# Redesigning a nanobody against an EthD family reductase

The target, an EthD family reductase from Arthrobacter: MTYTLAFLTRPKPGITLEKFYQHYTEVHRPLAEKLPGLLSYRQTRILKEGYRGDDAIDYAAYSEYTFENEGDAATAFESPEGIALNEDTGRFMDWPSVLTIPLAELGTYRS

The starting nanobody, numbered sequentially rather than by an antibody scheme: EVQLVESGGGVVQPGGSLRLSCVASRIIDYIEQLAWYRQTPGNQRDWLATIALFNITRYADSVKGRFTVSRDNAKNTVYLQMNSLRPEDTALYYCRDMTNNYWGQGTLVTVSS

Modelled complex:
């Protein structure tokens, strides 16, 4: 069974959404693609940018990293490539608010 | 639901070290991300460090190089090792389960000669 690690992220204070997404796609994405054992990487922008009321989720992006198993994910994120990827998050992401979310698939539909 | 209990606070001289512990009441395989904060009277809680799965760690600039966050999954515990302590590190220290948004009650650290 594959293992997916997901992240919810938002811009570092002082960084515009435009610059955040530009860095995310142009700098961060190539670093993510270097992770050993990575099977797939999904990088998405959250369409409800900004505020959606008092209880709205204030995140800008959601990403998924899929590996063959949990051990491969651990190896990837602990590798030099994983350390470099995490260091890049500090250049444009708000570190205090980054959420790391392990995922297990309940099901999928493909037409 | 998670209950978090901090411990290890106390009085220490400048330059000293303390190791704080945060014990979670739930099975440890569900502590995906935990952060340490501190608070002085009249101020907001300041983020210090985060540890997530696979030893992904992040540190505030003010503590980088002096503080180390680590975890022991067998003991359902996250640690904050604090070295080279300074008087300005005097605060109430909290752990926070970032996944479920639960806070501990805090442990007091006093750095004074």
């Amino acid at each position: 069974m594959t293992y997916t690690l997901a992240f919810l992220t938002r811009p570092k204070p002082g960084i515009t959404l435009e610059k955040f997404y530009q860095h995310y796609t142009e700098v961060h994405r190539p670093l993510a693609e270097k992770l050993p054992g990575l099977l797939s990487y999904r990088q998405t922008r959250i369409l409800k940018e900004g505020y959606r009321g008092d209880d709205a989720i204030d995140y800008a992006a959601y990403s998924e990293y899929t590996f063959e198993n949990e051990g491969d994910a651990a190896t990837a994120f602990e590798s030099p490539e994983g350390i470099a990827l995490n260091e890049d998050t500090g250049r444009f992401m708000d570190w205090p608010s980054v959420l790391t979310i392990p995922l297990a698939e309940l099901g999928t539909y493909r037409s | 639901e998670v209950q978090l209990v901090e411990s290890g606070g106390g009085v220490v001289q400048p330059g000293g070290s303390l190791r704080l512990s945060c014990v979670a009441s739930r099975i440890i395989d569900y502590i995906e991300q935990l952060a340490w904060y501190r608070q002085t009277p009249g101020n907001q809680r300041d983020w210090l460090a985060t540890i997530a799965l696979f030893n992904i760690t992040r540190y505030a600039d003010s503590v980088k190089g002096r503080f180390t966050v680590s975890r022991d999954n067998a003991k359902n515990t996250v640690y904050l090792q604090m070295n080279s302590l300074r008087p300005e590190d005097t605060a109430l220290y909290y752990c926070r389960d970032m996944t479920n948004n639960y806070w501990g009650q805090g442990t007091l650290v006093t750095v004074s000669s």

All structures and binding outcomes here were computed predictions, not measurements.

## Step 1: F54V/I56H

In the binder's CDR2 loop, F54 lay against target Y3, L5, E70, A73, A74 and F77, and I56 against target F7 and F77. The F54V/I56H variant was dropped, with far worse predicted binding than the starting design. It had no reliable docked position. A smaller residue at 54 and a more polar one at 56 may have covered this largely hydrophobic patch poorly.

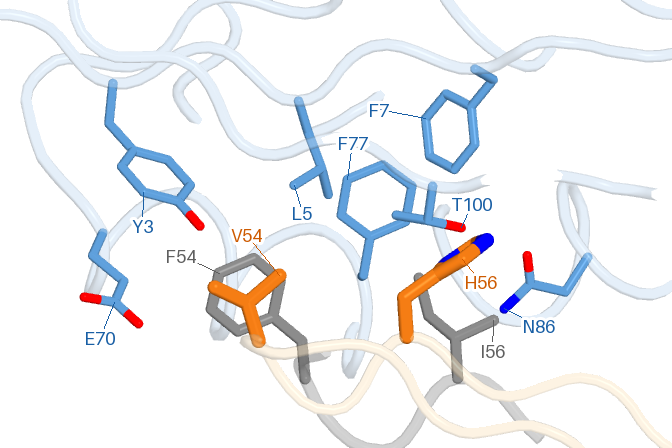
F54V/I56H near target Y3, F7 and F77, with old side chains gray, new ones orange and target residues blue. These views use one predicted model apiece and draw its polar contacts as dashes; the text follows the consensus of the predictions, so the two can differ.

## Step 2: F54Q/R58G

Glutamine replaced F54 on that same patch, and glycine replaced CDR2's R58, which had hydrogen-bonded to target N86 and touched W95 and V98. Variant F54Q/R58G behaved as an improved binder in the prediction and became the current lead.

Q54 hydrogen-bonded to target Y3 and E70, suggesting that an amide suited the patch's polar edge, while G58 only grazed W95. Binder T50 reached target W95 and binder L53 reached target L5 and T100, though binder T57 lost its backbone bond to N86. Neither replacement could be credited alone.

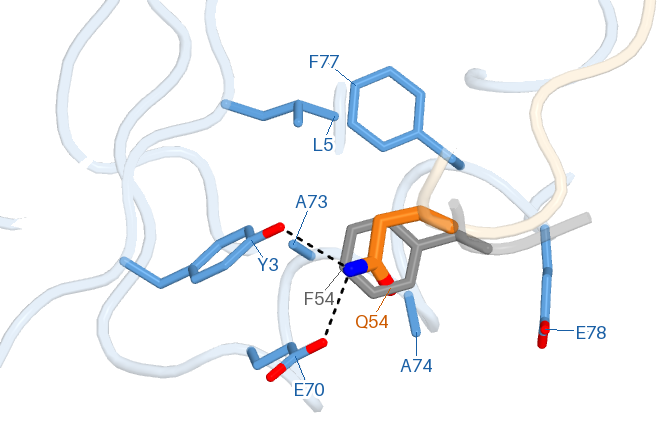
F54Q beside target Y3, E70, A74 and F77.

## Step 3: M98A

The binder's M98, in CDR3, only brushed target P96 and L99. Introducing M98A was predicted to leave binding intact, and the current lead stayed. Alanine made no lasting contact, so the methionine probably contributed little.

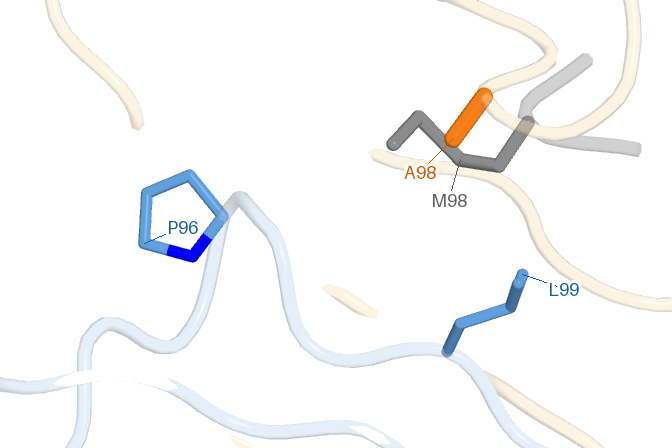
M98A beside target P96 and L99.

## Step 4: I56Y/G58L

Two CDR2 residues grew: I56, which rested on target F7, F77 and W95, and G58, at the fringe of W95. The predicted affinity of I56Y/G58L came out far behind the current lead's. No dependable complex emerged, perhaps because the larger side chains crowded the target's aromatic rings.

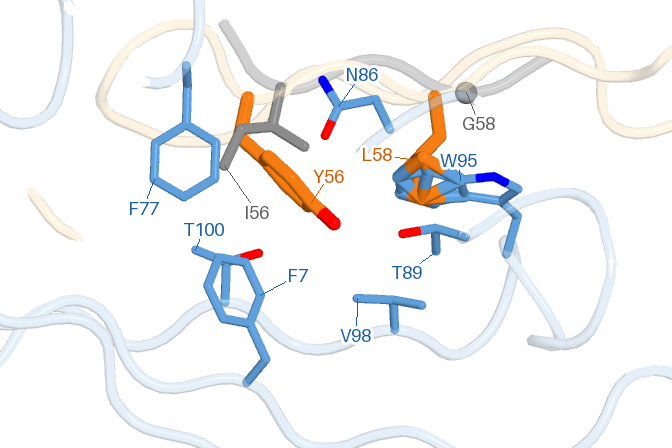
I56Y/G58L among target F7, F77, N86 and W95.

## Step 5: Q33V/L53F

The binder's Q33, in CDR1, hydrogen-bonded to the backbone of target V98 and T100 and to the T100 side chain, and leaned on L99. CDR2's L53 touched target L5, T100 and P102. The Q33V/L53F form was predicted to perform worse than the current lead.

F53 kept leucine's partners, and binder D61 gained a salt bridge to target K12, but V33 scarcely reached T100. Valine's side chain cannot hydrogen-bond, which made position 33 the likelier cause.

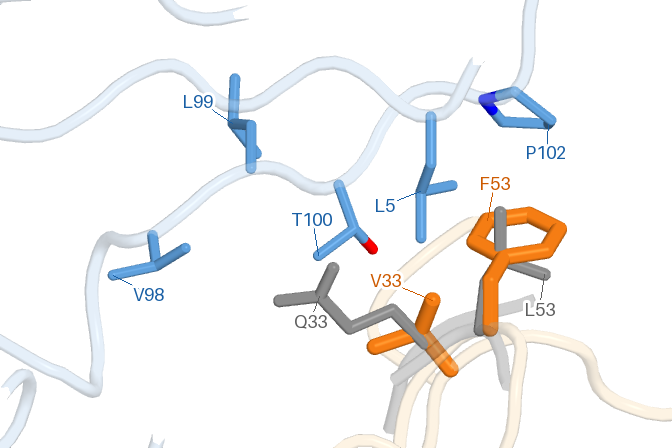
Q33V/L53F with target L5, V98, T100 and P102.

## Step 6: A52K/L53P

In CDR2, A52 sat against target T100, and L53 against target L5, T100 and P102. The A52K/L53P variant was discarded, as its computed binding was far worse.

K52 hydrogen-bonded to target V98 and T100, and binder T57 regained its bond to N86. However, P53 no longer reached target L5, and binder I56 left W95. Confining a charged lysine or stiffening the loop with proline may have outweighed the added bonds.

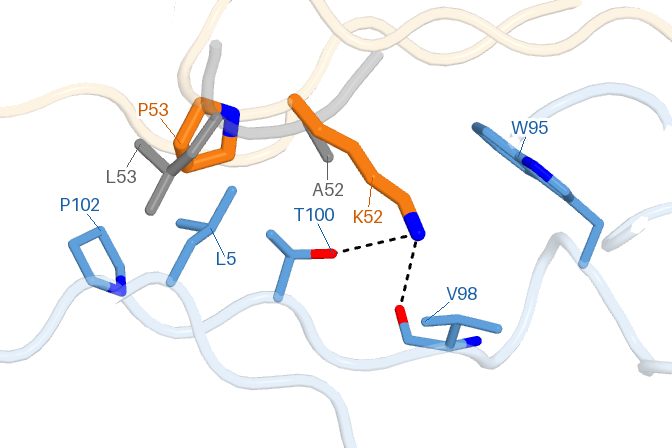
A52K/L53P with target L5, W95, V98 and T100.

## Step 7: T50L/I56V

CDR2's T50 and I56 both touched target W95, with I56 also meeting F7 and F77. Variant T50L/I56V was modelled as roughly equivalent to the current lead and was not adopted. Both new residues kept those partners, and binder Q54 and N55 added some packing. The aromatic patch apparently tolerated these modest aliphatic replacements.

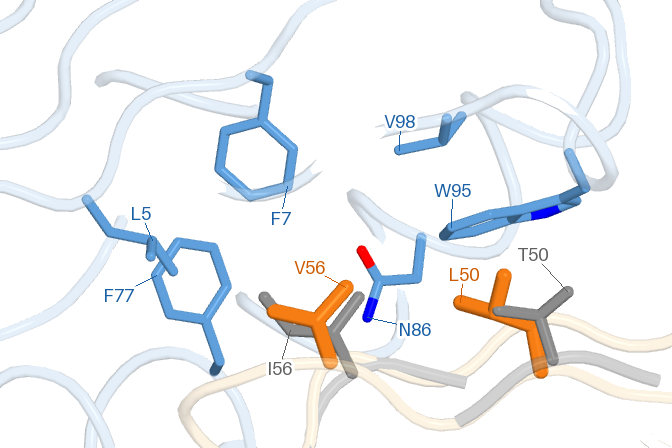
T50L/I56V against target F7, F77 and W95.

## Step 8: G58S

The binder's G58, lacking a side chain, only skimmed target W95. Introducing G58S sharply lowered predicted binding relative to the current lead. Serine touched and hydrogen-bonded to W95, while binder T50 lost its hold on that ring. This trade may have hurt, but it hardly explained so large a fall.

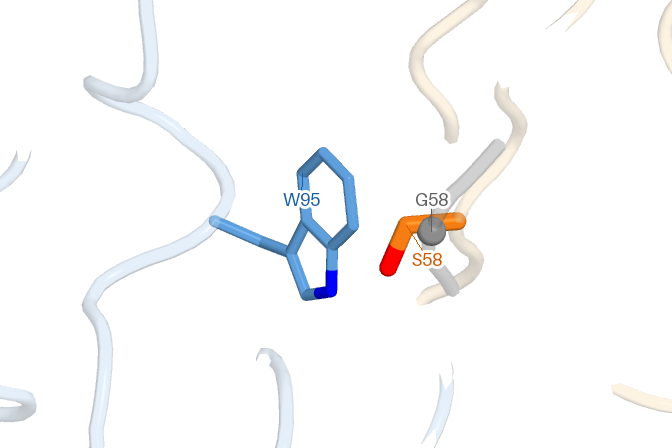
G58S next to target W95.

## Step 9: Q33Y/T57V

Binder Q33 held its hydrogen bonds to target V98 and T100, whereas T57 in CDR2 lightly touched target N86 and W95. The computed affinity of Q33Y/T57V came out behind that of the current lead.

Y33 kept a bond to the V98 backbone and rested on T100, but lost the bonds to T100 and the contact with L99. V57 stayed as peripheral as threonine, so the missing glutamine amide was the more plausible cause.

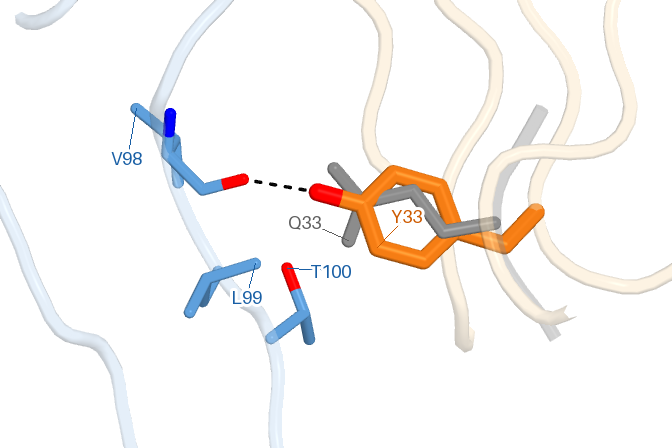
Q33Y beside target V98, L99 and T100.

## Step 10: G58N

Asparagine next replaced the binder's G58, still in faint contact with target W95. The G58N form performed better in the prediction and took over as the current lead.

N58 lay against W95 and hydrogen-bonded to target T89. Binder L53 and T57 gained backbone bonds to target T100 and N86, respectively, and L53 also reached I101. Unlike serine, asparagine seemed to have the length and polar tip to engage T89, which may have settled the whole loop.

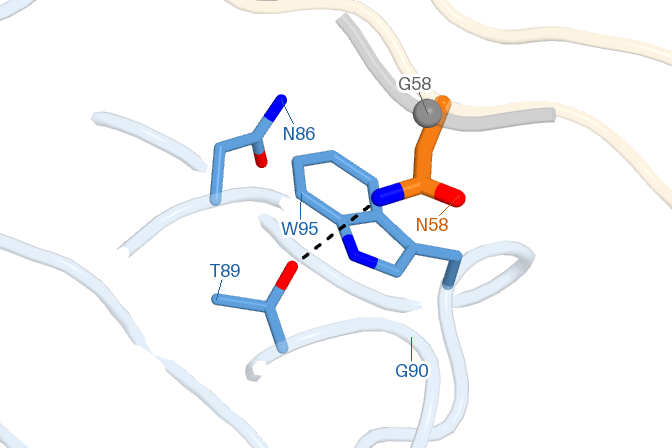
G58N among target N86, T89, G90 and W95.

## Step 11: A52N/T57S

The binder's A52 pressed on target T100, and the backbone of its T57 bonded to target N86. The A52N/T57S variant was dropped, with much poorer predicted binding than the current lead. It could not be placed with confidence. Since serine can make the same backbone bond, crowding at 52 was a reasonable guess, consistent with the earlier lysine variant.

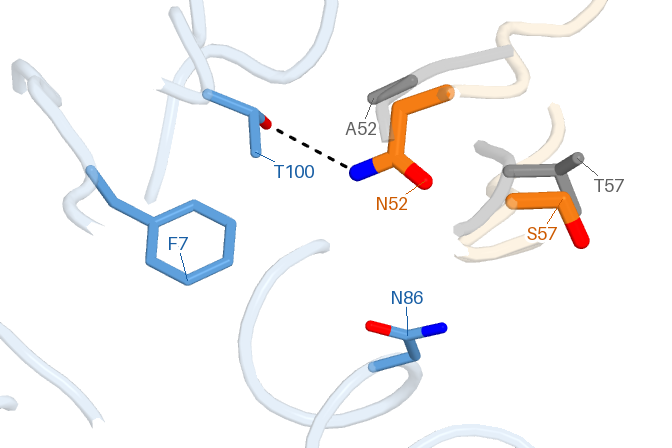
A52N/T57S near target F7, N86 and T100.

## Step 12: L34A/T99Y

Neither L34 in the binder's CDR1 nor T99 in its CDR3 had a stable contact with the target. Variant L34A/T99Y behaved as a stronger predicted binder and became the current lead.

A34 stayed out of contact, but Y99 settled against target L99 and hydrogen-bonded to the T100 backbone. Binder I56 lost target F7. Tyrosine's reach probably extended the interface along this strand, although an indirect effect of A34 could not be excluded.

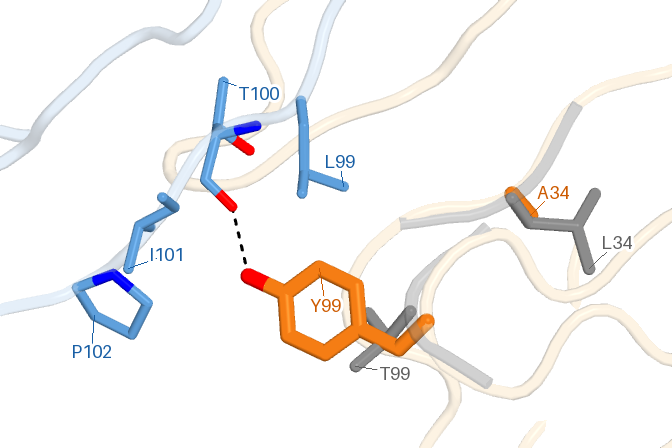
L34A/T99Y with target L99, T100, I101 and P102.

## Step 13: L53Q/M98E

Binder L53 touched target L5, T100, I101 and P102 and made a backbone bond to T100, while binder M98 grazed target P96 and V98. Introducing L53Q/M98E left modelled binding about the same, so the current lead stood.

Q53 retained everything but the I101 contact, and E98 remained marginal. Position 53 apparently did not need a strictly hydrophobic side chain.

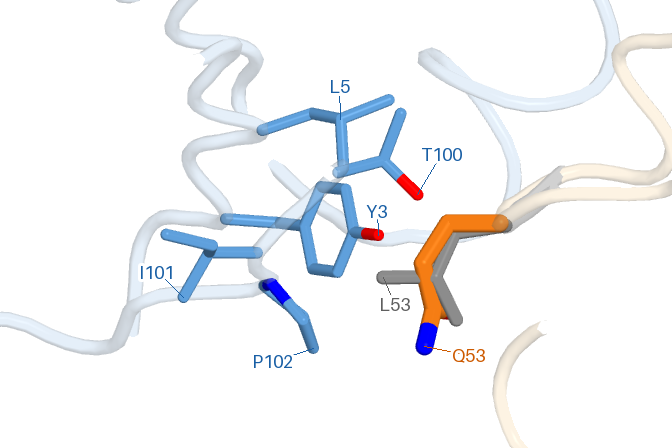
L53Q beside target L5, T100, I101 and P102.

## Step 14: T50R/N58R

The binder's T50 and N58 both rested on target W95, and N58 also bonded to T89. The predicted affinity of T50R/N58R fell far behind the current lead's. No convincing binding arrangement was found. Two long, positively charged side chains may have crowded and repelled each other around one tryptophan.

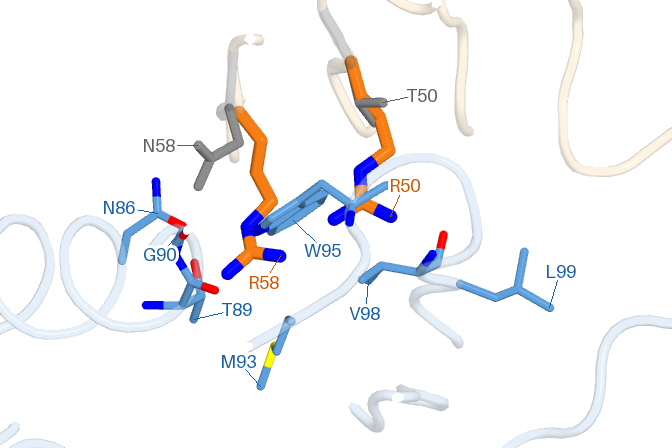
T50R/N58R laid onto the earlier design's pose, near target N86, T89 and W95.

## Step 15: Q54F/N58G

Two CDR2 positions returned to earlier residues. Q54 had been hydrogen-bonding to target Y3 and E70, and N58 to target T89. The Q54F/N58G form performed worse than the current lead in the prediction.

F54 recovered its broad packing, but the polar bonds at both positions disappeared, and binder L53 let go of target L5 and T100. Extra hydrophobic contact seemingly did not make up for those losses.

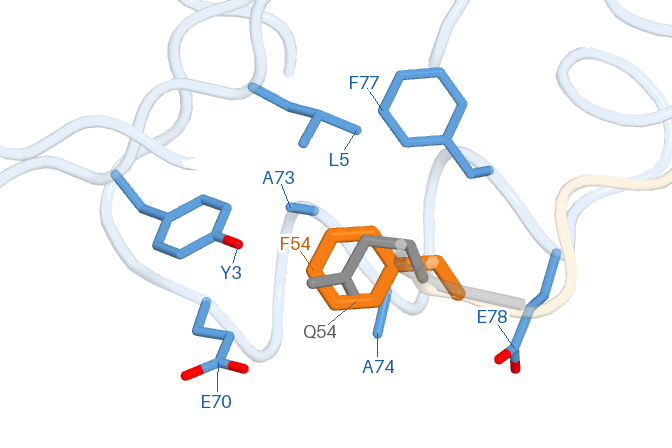
Q54F among target Y3, L5, E70 and F77.

## Step 16: T50I/Q54G

Binder T50 touched target W95, while binder Q54 lay against target A74 and F77 besides bonding to Y3 and E70. The T50I/Q54G variant was rejected, with predicted binding far below the current lead's.

I50 still met W95, but G54 made only glancing contacts. Binder N55 gained a bond to target E78, while binder T57 and N58 lost theirs to N86 and T89. Glycine probably removed an anchor and loosened the loop, especially as leucine, similar to isoleucine, had been tolerated at 50.

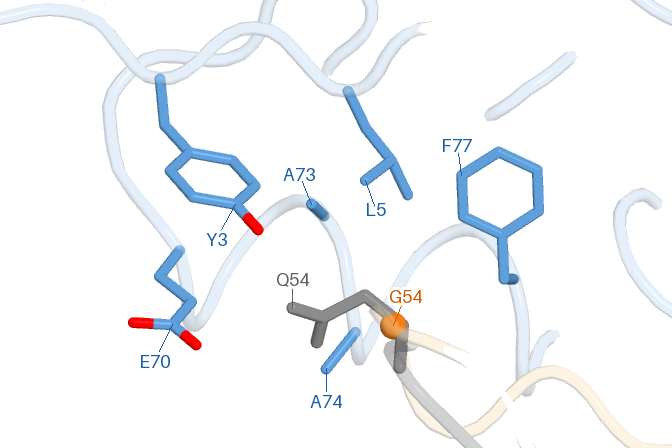
Q54G near target Y3, E70, A74 and F77.

## Step 17: N58M/Y99M

Methionine replaced both binder N58, which engaged target T89 and W95, and binder Y99, which engaged target L99 and the T100 backbone. Variant N58M/Y99M was modelled as a severely compromised binder next to the current lead.

M58 kept W95 but lost the T89 bond, and M99 only brushed T100. Methionine is a poor hydrogen-bonding partner and lacks tyrosine's flat ring, so both positions may have contributed.

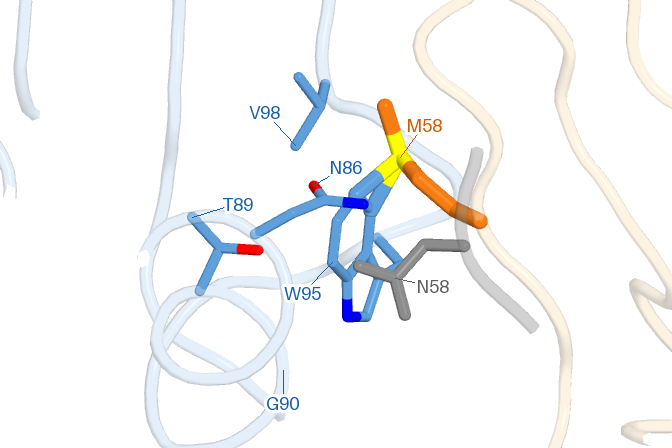
N58M beside target N86, T89 and W95.

## Step 18: Q33I/T50F

The binder's Q33 was bonded to target V98 and T100, and its T50 sat against target W95. Introducing Q33I/T50F lowered predicted binding far below the current lead's. The variant had no trustworthy bound structure. Isoleucine could not supply glutamine's hydrogen bonds, and phenylalanine may have been too bulky beside W95.

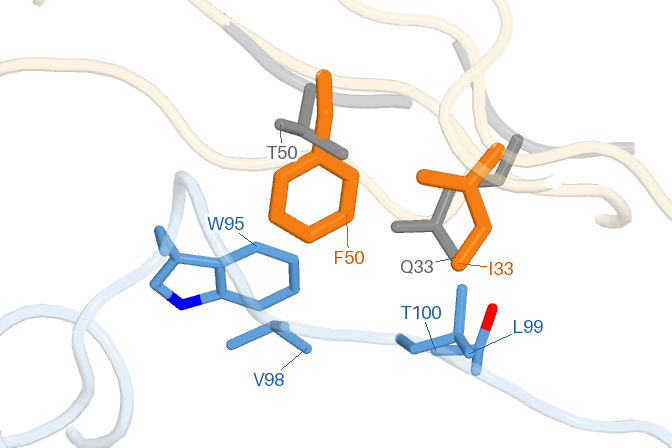
Q33I/T50F laid onto the earlier design's pose, with target W95, V98, L99 and T100.

## Step 19: Q33M

Binder Q33, the partner of target V98, L99 and T100, was now replaced alone. The computed affinity of Q33M came out far behind that of the current lead. Again, no reliable complex was obtained. Methionine is close to glutamine in size but lacks its amide, which pointed to hydrogen bonding as the requirement here.

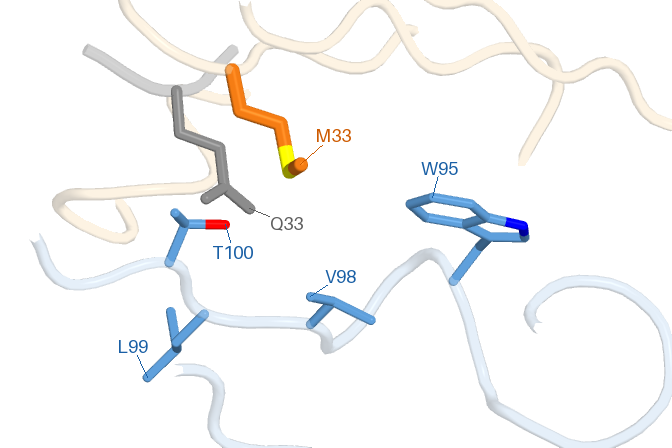
Q33M near target W95, V98, L99 and T100.

## The final design: L34A/F54Q/R58N/T99Y

The best design was the lead from step 12, carrying L34A, F54Q, T99Y and, by way of glycine, R58N. It was predicted to bind far better than the starting nanobody, with a confidently modelled interface.

Its sequence: EVQLVESGGGVVQPGGSLRLSCVASRIIDYIEQAAWYRQTPGNQRDWLATIALQNITNYADSVKGRFTVSRDNAKNTVYLQMNSLRPEDTALYYCRDMYNNYWGQGTLVTVSS

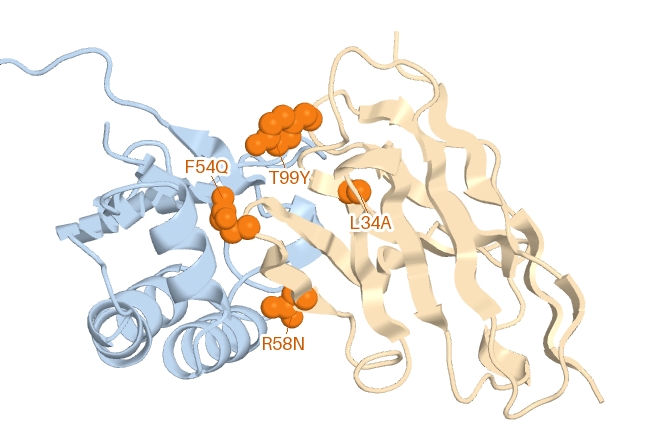
The final complex, with the target pale blue, the binder pale orange and side chains that differ from the start as orange spheres.

## What this target wanted from a binder

The predictions favored well-placed amides around a hydrophobic patch. Binder Q33 bonded to target V98 and T100, and every variant that replaced it fared worse. Binder Q54 reached target Y3 and E70, and binder N58 bonded to target T89 while resting on W95. Tyrosine at binder position 99 added packing and a bond to the target's backbone, though it was never changed in isolation.

For packing, the predictions favored modest side chains alongside the binder's framework W47, which lay on target W95 and P96. These were threonine or leucine at 50, alanine at 52, and isoleucine or valine at 56. Binder position 53 accepted leucine or glutamine, and 98 seemed to matter little.

The predictions argued against losing the amide at binder position 33 or putting serine at 58. Paired replacements also cautioned, less directly, against arginine or phenylalanine at 50, larger residues at 52, proline at 53, glycine or valine at 54, aromatic rings at 56, and hydrophobic residues or arginine at 58.